Designing a minibinder against an actinomycete MaoC-like domain

This site on the MaoC-like domain-containing protein from Actinomycetes poses a mixed chemical problem. A helical face intersperses hydrophobic side chains with aspartates, while a neighbouring arginine-rich strand offers backbone hydrogen bonds. A binder has to cover the nonpolar surface while accommodating both kinds of charge. All structures and binding effects described here come from computation, not experiment.

Target sequence: MRDLYVGERLPELRLTVELGAMKVFSVLMADPNPIHFDPAHTAALGLGDRPVNQGTLTLSYPVDALLAVLDDPARIRRVRCRFAGSVVADDVVTAGGEVTARHPTGATVSIWLDVEGRGRVLTGEVDVDLS

Starting binder, 90 residues: MVRFRLILTVNGRERILEADERINPIYSEEEADSEEFLRALDFVGFFARRLAERYGRGELTVNVDVDENSRGELEMEIPIRFTDRRRRRR

Predicted starting complex, target first:
């Protein structure tokens, strides 16, 4: 694992939010065969008609940007966040973050999600283990 | 086959989930009525999937505290622990 330094920006993730099923780890983990994670197969199982508040997916985007610079998701020890706005299908969002503190055994990373045309809808902090 | 044990606590209510034929119980009566629970479970599911890309099995413990601030905004605090259960050293 490379070191992180204060002021380092995460790689930005820019994407269009799509209306989709809430994905649950237990369904995806019951069958690790990639064919069963095929979006067409998942839609045929009816997973796409579950009630999904698009806001529940917004934390995943900046956390995924953080995971791009970590060698192991298990380094994430605490996420704290605030949802200041809503995200709906077809919004264009940009997920980002910045390392704000370095400690002897870890780091604090600020994260955010911006919606094109509406601004910041999520802010948060992540405690990362770097020991 | 991936086998994960999820210990999920949302505002003090604990659930234990395992990757088997009962995975889809997350749409229980309580889940249908609780936006806070659905938001917590959605994130935990995402995070467990990322762990599964690296680990064949393990135990994921997540405690999600969800509250609403004075402006009506949801706030979440999520301590997370993962243990690789493939082998214990003790």
């Amino acid at each position: 694992m490379r070191d992180l330094y204060v002021g380092e920006r995460l790689p930005e993730l820019r994407l269009t939010v799509e209306l989709g099923a809430m994905k649950v780890f237990s369904v995806l983990m019951a069958d690790p065969n990639p064919i069963h994670f095929d979006p067409a197969h998942t839609a045929a199982l009816g997973l796409g008609d579950r009630p999904v508040n698009q806001g529940t997916l917004t934390l995943s985007y900046p956390v995924d940007a953080l995971l791009a610079v970590l060698d192991d998701p298990a380094r994430i020890r605490r996420v704290r966040c605030r949802f200041a706005g809503s995200v709906v299908a077809d919004d264009v969002v940009t997920a980002g973050g910045e390392v704000t503190a370095r400690h002897p055994t870890g780091a604090t990373v600020s994260i955010w999600l911006d919606v094109e045309g509406r601004g910041r809808v999520l802010t948060g902090e992540v405690d990362v283990d770097l020991s | 086959m991936v086998r994960f044990r999820l210990i999920l606590t949302v505002n003090g209510r604990e659930r234990i989930l395992e990757a088997d034929e009962r995975i889809n119980p997350i749409y229980s009566e309580e889940e249908a009525d609780s936006e806070e629970f659905l938001r917590a479970l959605d994130f935990v599911g995402f995070f467990a999937r990322r762990l599964a890309e690296r680990y064949g099995r393990g135990e994921l413990t997540v405690n999600v505290d969800v509250d609403e601030n004075s402006r009506g905004e949801l706030e979440m605090e999520i301590p997370i622990r993962f243990t690789d259960r493939r082998r214990r050293r003790r």

The binder lays helix 2 against the target's helical face and pairs strand 4 with the target's strand. Each step makes two substitutions in the template, the best design so far, and is judged against it.

Step 1. E73L and I78T alter binder strand 4, where E73 rests against target R82 and A84, and I78 packs on and pairs backbones with target V79. Predicted binding is much weaker, and the template stays. No reliable pose emerges. Losing an acid beside an arginine, or putting a polar group against valine, could be responsible.

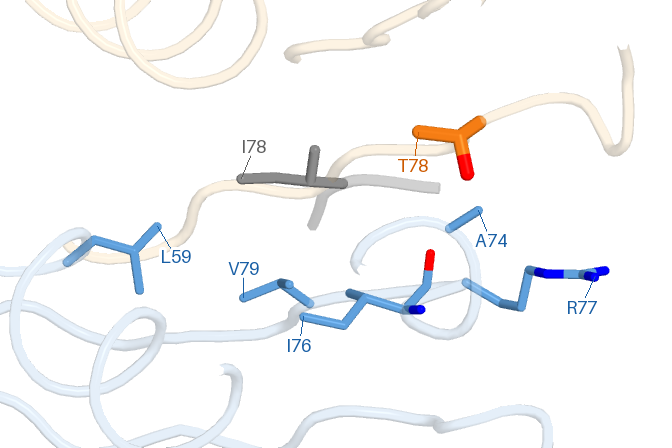
I78T overlaid on the template's pose near target L59, I76 and V79, with the old side chain gray, the new one orange and target residues blue. In every panel, a dashed line is a polar contact in that particular model; some don't hold up in repeat predictions, and the text doesn't count them.

Step 2. D42N and G45K fall in helix 2, where D42 touches target T56 and G45 has no consistent partner. Computed binding goes up, and this design becomes the template. In a shifted pose, N42 keeps T56, adds target F25 and M29, and hydrogen-bonds to Q54, while K45 lies against M29. A neutral amide may be easier to bury than a carboxylate, but either substitution could account for the gain.

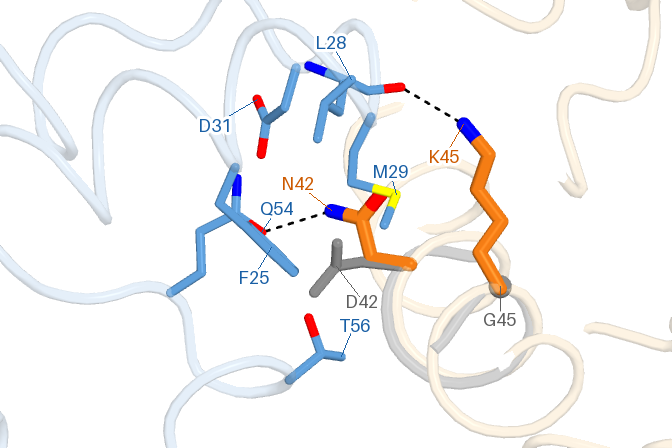
D42N and G45K with target F25, M29, Q54 and T56.

Step 3. L51I changes a helix residue that covers target P73 and A74, and I80V a strand residue whose backbone bonds to target R77. Predicted binding is about the same, so neither is kept. Both retain their contacts, as might be expected of a leucine isomer and of a position that binds through its main chain.

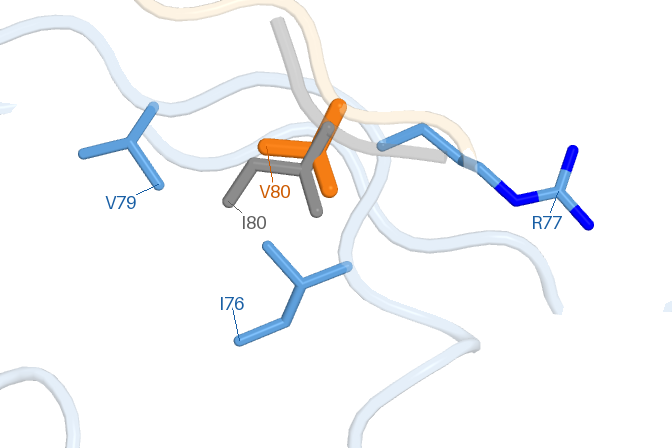
I80V beside target I76, R77 and V79.

Step 4. F43D and L51A replace the helix residues lying on target T56 and L59 and on P73 and A74, respectively. The variant is far less likely to bind, by the model, and is dropped. Its placement is uncertain. A charge facing a hydrophobic patch and a shortened side chain at binder position 51 are both plausible causes.

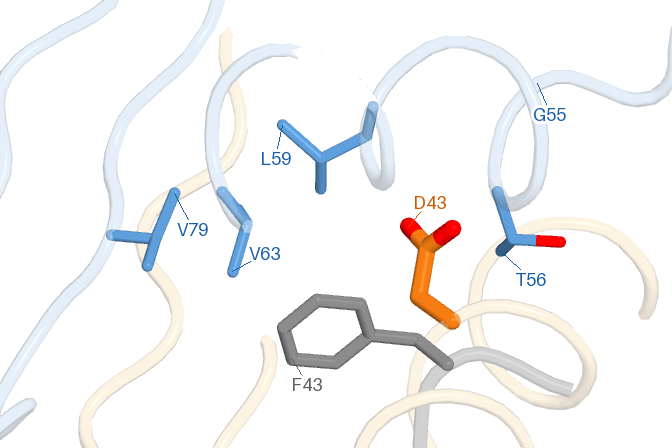
F43D with target T56, L59 and V63.

Step 5. R49F replaces an arginine that grazes target M29, and L51T replaces the leucine over target P73 and A74. Computed binding goes down sharply, leaving the template unchanged. F49 finds no regular partner, and T51 only brushes P73. Threonine is probably too small and polar to cover this patch, though R49F may contribute.

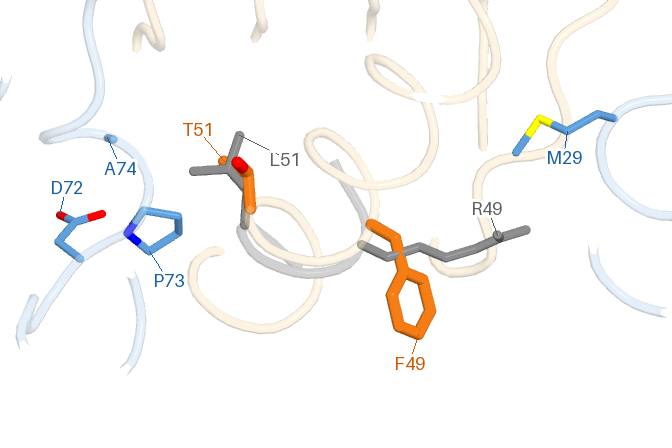
L51T and R49F with target M29, P73 and A74.

Step 6. N42P removes the amide that bonds to target Q54 and touches F25, M29 and T56, while L74V alters a residue paired with the backbone of target F83. Predicted binding holds level, and the template stands. The pose moves: P42 meets target L57, and V74 adds packing on F83. Binder A40 gains a backbone hydrogen bond to target T56, and binder F43 and F46 reach target V63 and L67, respectively. These gains may offset the lost asparagine contacts.

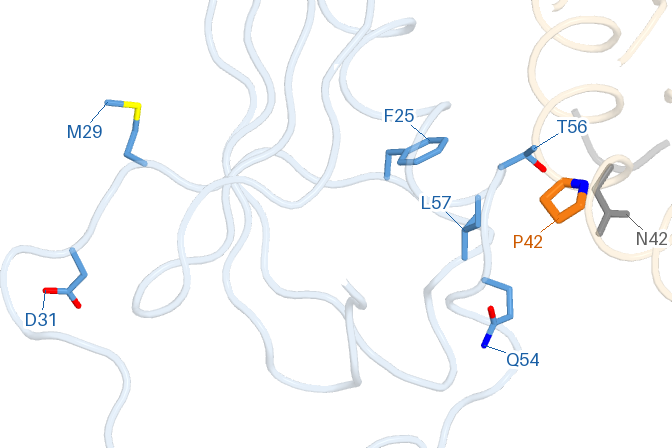
N42P among target F25, M29, Q54, T56 and L57.

Step 7. R50K changes the residue that forms a salt bridge with target D64 and lies on L67 and P73. M76V changes one that covers target C81 and F83 and pairs with the C81 backbone. Computed binding scarcely moves, and neither is adopted. Both replacements keep those contacts, although binder N42 loses target F25. Preserving the charge at one position and the nonpolar character at the other seems sufficient.

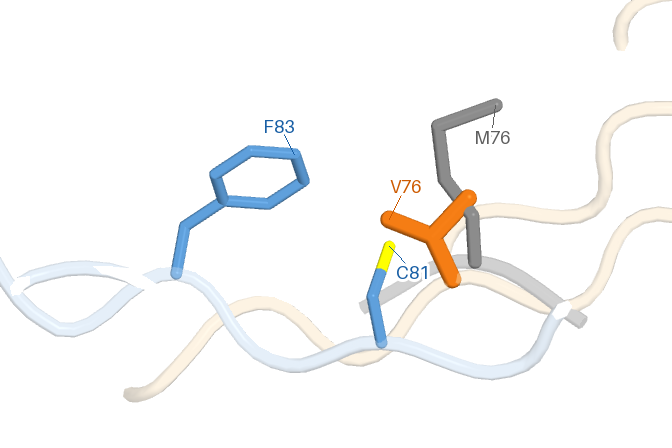
M76V against target C81 and F83.

Step 8. K45M and M76L replace the binder residues touching target M29 and target C81 and F83, respectively. The variant is about as likely to bind, by the model, and is set aside. L76 reproduces the methionine's contacts, while M45 has no lasting partner. The lysine's contact with M29 therefore appears dispensable.

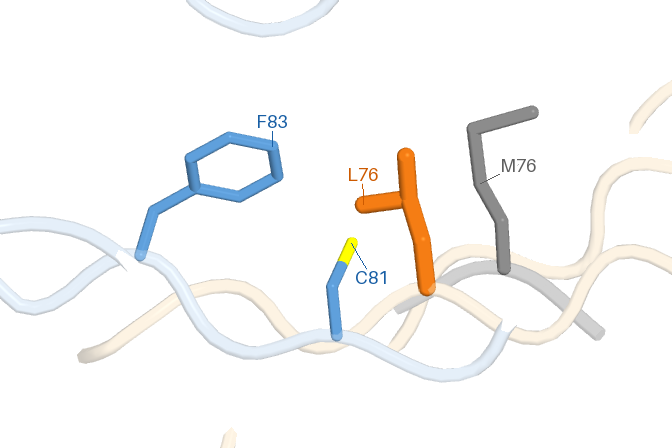
M76L against target C81 and F83.

Step 9. E35D shortens a residue that skims target N33, and L51F enlarges the one over target P73 and A74. The pair is predicted to weaken binding and is not kept. D35 makes no stable contact, while F51 still covers its patch. Binder F47 loses target P73, and binder N42 loses target F25 but gains a hydrogen bond to D31. The added ring may crowd its neighbour F47, although E35D cannot be excluded.

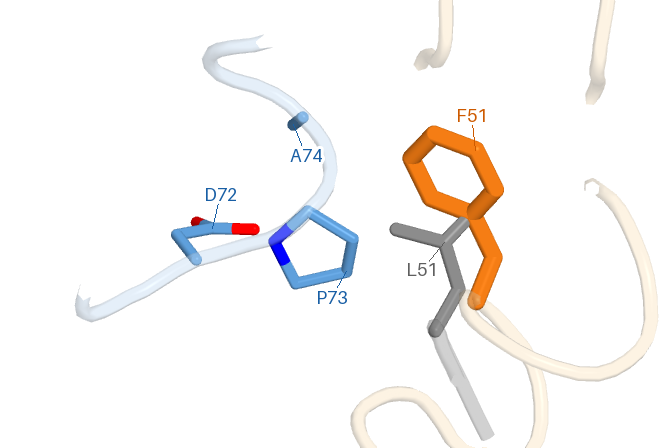
L51F beside target D72, P73 and A74.

Step 10. F43D removes the ring on target T56 and L59, and E73A removes a salt bridge to target R82 along with packing on R82 and A84. Predicted binding is far weaker, so the template remains. The model settles on no dependable pose. Both F43D variants fare badly, suggesting that a carboxylate suits this patch poorly, but each includes another potentially costly change.

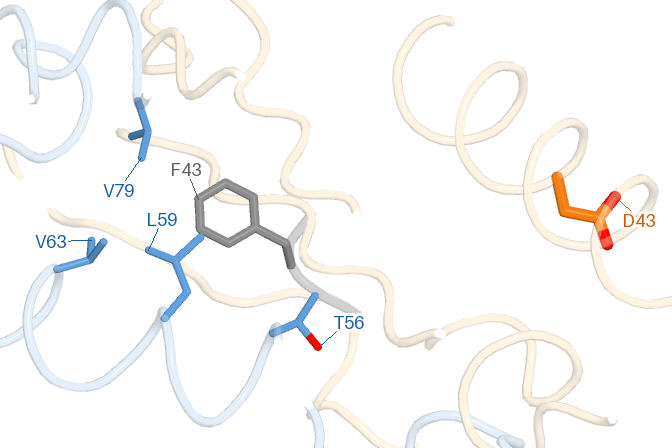
F43D overlaid on the template's pose, with target T56, L59 and V63.

Step 11. L51N puts an amide in place of the leucine on target P73 and A74. E77K reverses a charge that pairs with target R78 and lies against R80. Computed binding drops steeply, and both are discarded. With no trustworthy pose, the cause is open: asparagine offers little nonpolar surface, and lysine would face two arginines.

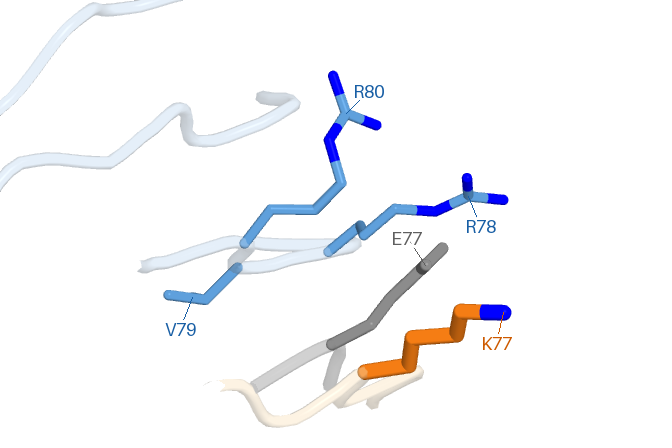
E77K overlaid on the template's pose, with target R78, V79 and R80.

Step 12. L51D and F82A replace two binder residues that touch target A74, the leucine also covering P73. These substitutions are predicted to weaken binding greatly and are not carried forward. No convincing pose results. Together they probably strip the hydrophobic cover from this patch, and D51 would bring negative charge near target D72.

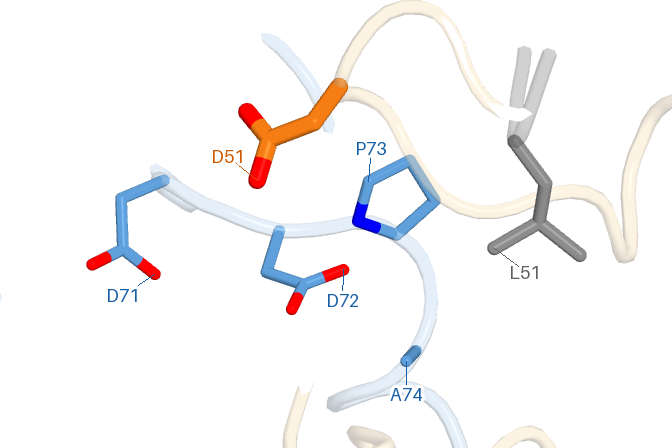
L51D overlaid on the template's pose, with target D71, D72, P73 and A74.

Step 13. L38R replaces a leucine in light contact with target M29 through P32. R54K replaces an arginine that bonds to the target D71 backbone, packs on D72 and P73, and forms a salt bridge with D72. Predicted binding is stronger, making this the new template. R38 only grazes target N53 and T56, while K54 keeps the backbone bond and packing without the salt bridge. These contacts do not explain the gain or assign it to either substitution.

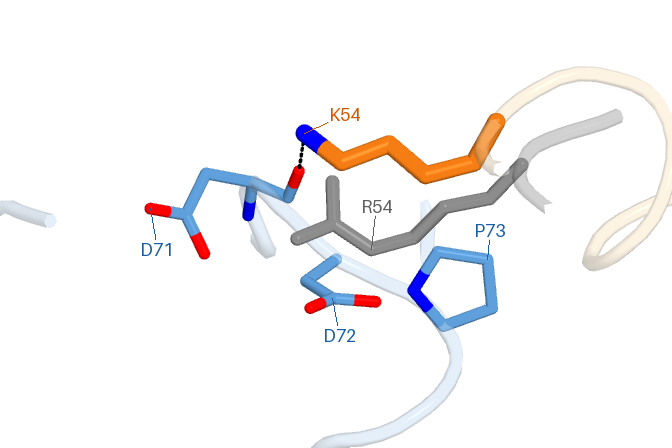
R54K beside target D71, D72 and P73.

Step 14. F46Y adds a hydroxyl to the ring lying on target S60, V63 and D64, and L74R changes the residue paired with the target F83 backbone. The design is less likely to bind, by the model, and the template is retained. Y46 adds a hydrogen bond to D64, and R74 adds packing on F83. Binder F82 picks up target A74, but binder R39 loses target F83 and binder K54 loses target P73. R74 may be displacing R39.

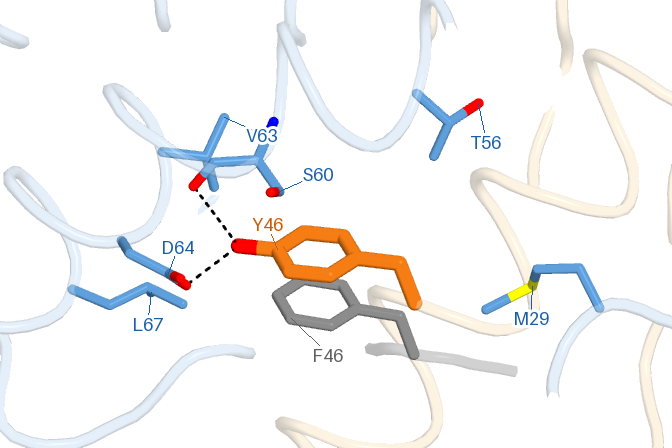
F46Y with target S60, V63, D64 and L67.

Step 15. F4V changes a strand 1 residue with no consistent target contact, and F46Y again modifies the ring on target S60, V63 and D64. Computed binding is essentially unchanged, and neither is taken up. V4 also lacks a partner, Y46 again bonds to D64, and binder M76 loses its packing on target C81. Tyrosine thus seems tolerated, which points to L74R as the likelier liability in step 14.

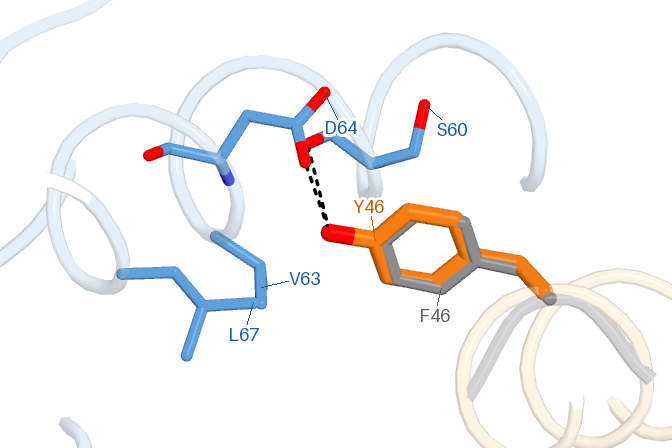
F46Y with target S60, V63 and D64.

Step 16. R50I removes the arginine that bridges to target D64, packs on L67 and P73, and in this template bonds to the V27 backbone. E73V removes the acid lying on target R82 and A84. Predicted binding is much weaker, and the variant is dropped. In a shifted pose, I50 touches only target S60 and L67, and V73 hardly reaches R82. Binder F46 and F47 lose target D64 and P73, respectively. Binder E75 forms a salt bridge with R82 and binder F43 gains target T56, but these apparently cannot compensate for two lost charge pairs.

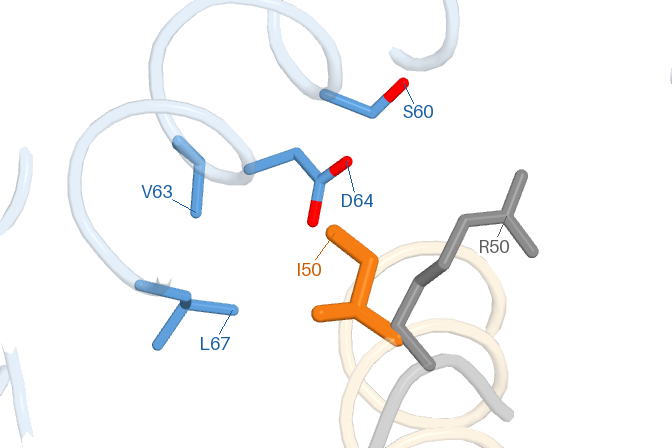
R50I with target S60, V63, D64 and L67.

Step 17. R50K replaces the arginine contacting target V27, D64, L67 and P73, and L74R the leucine paired with target F83. Computed binding goes down, so the template stays. K50 keeps all but the V27 bond, and R74 packs on F83. As in step 14, binder F82 gains target A74, while binder R39 and K54 lose target F83 and P73, respectively. Since the earlier template tolerates R50K, the shared L74R is the likelier cause.

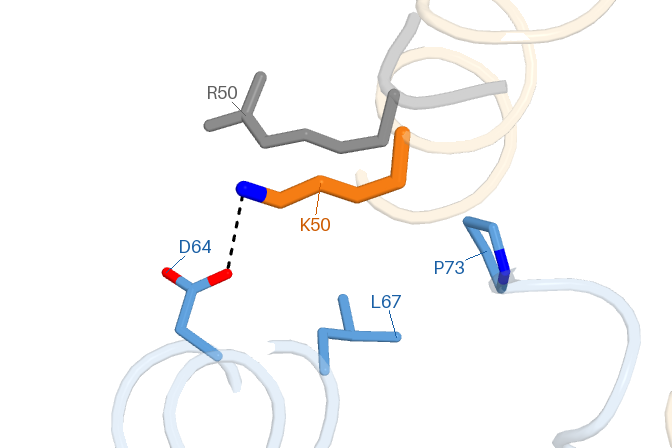
R50K with target D64, L67 and P73.

The best design is the template from step 13, carrying L38R, D42N, G45K and R54K. Its predicted binding is much stronger than that of the starting binder, and its interface is modelled with confidence.

Final sequence: MVRFRLILTVNGRERILEADERINPIYSEEEADSEEFRRALNFVKFFARRLAEKYGRGELTVNVDVDENSRGELEMEIPIRFTDRRRRRR

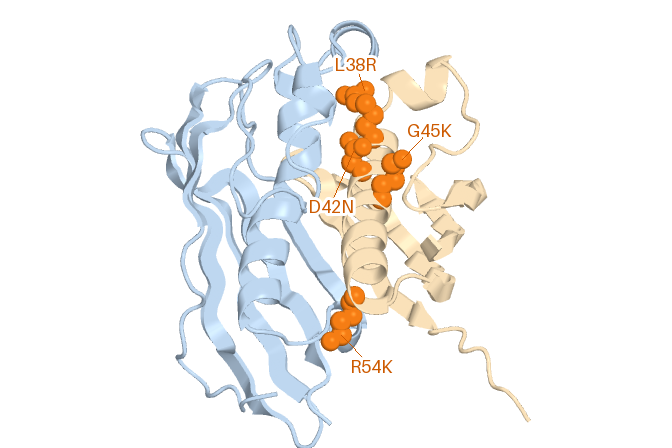
The final complex, with the target pale blue, the binder pale orange and side chains that differ from the start as orange spheres.

The predictions favor a hydrophobic helix face bordered by polar contacts, although paired substitutions leave individual effects uncertain. Binder F43, F46 and F47 cover target L59, V63, P73 and I76, with tyrosine tolerated at position 46. Binder position 51 appears to need leucine or isoleucine over target P73 and A74. Around this core, the favored design has a positive residue at 50 for target D64, K54 and Y55 at the target D71–D72 loop, R39 bonding to target G55 and T58, and neutral N42 at target T56.

Along the strand, the predictions favor backbone pairing through binder 74, 76, 78 and 80, nonpolar side chains at those positions, and glutamates at 73 and 77 facing target R82 and R78. Binder position 76 accepts methionine, leucine or valine. They argue against aspartate at binder 43, small, polar or aromatic residues at 51, arginine at 74, and giving up the charge pairs at 50, 73 and 77.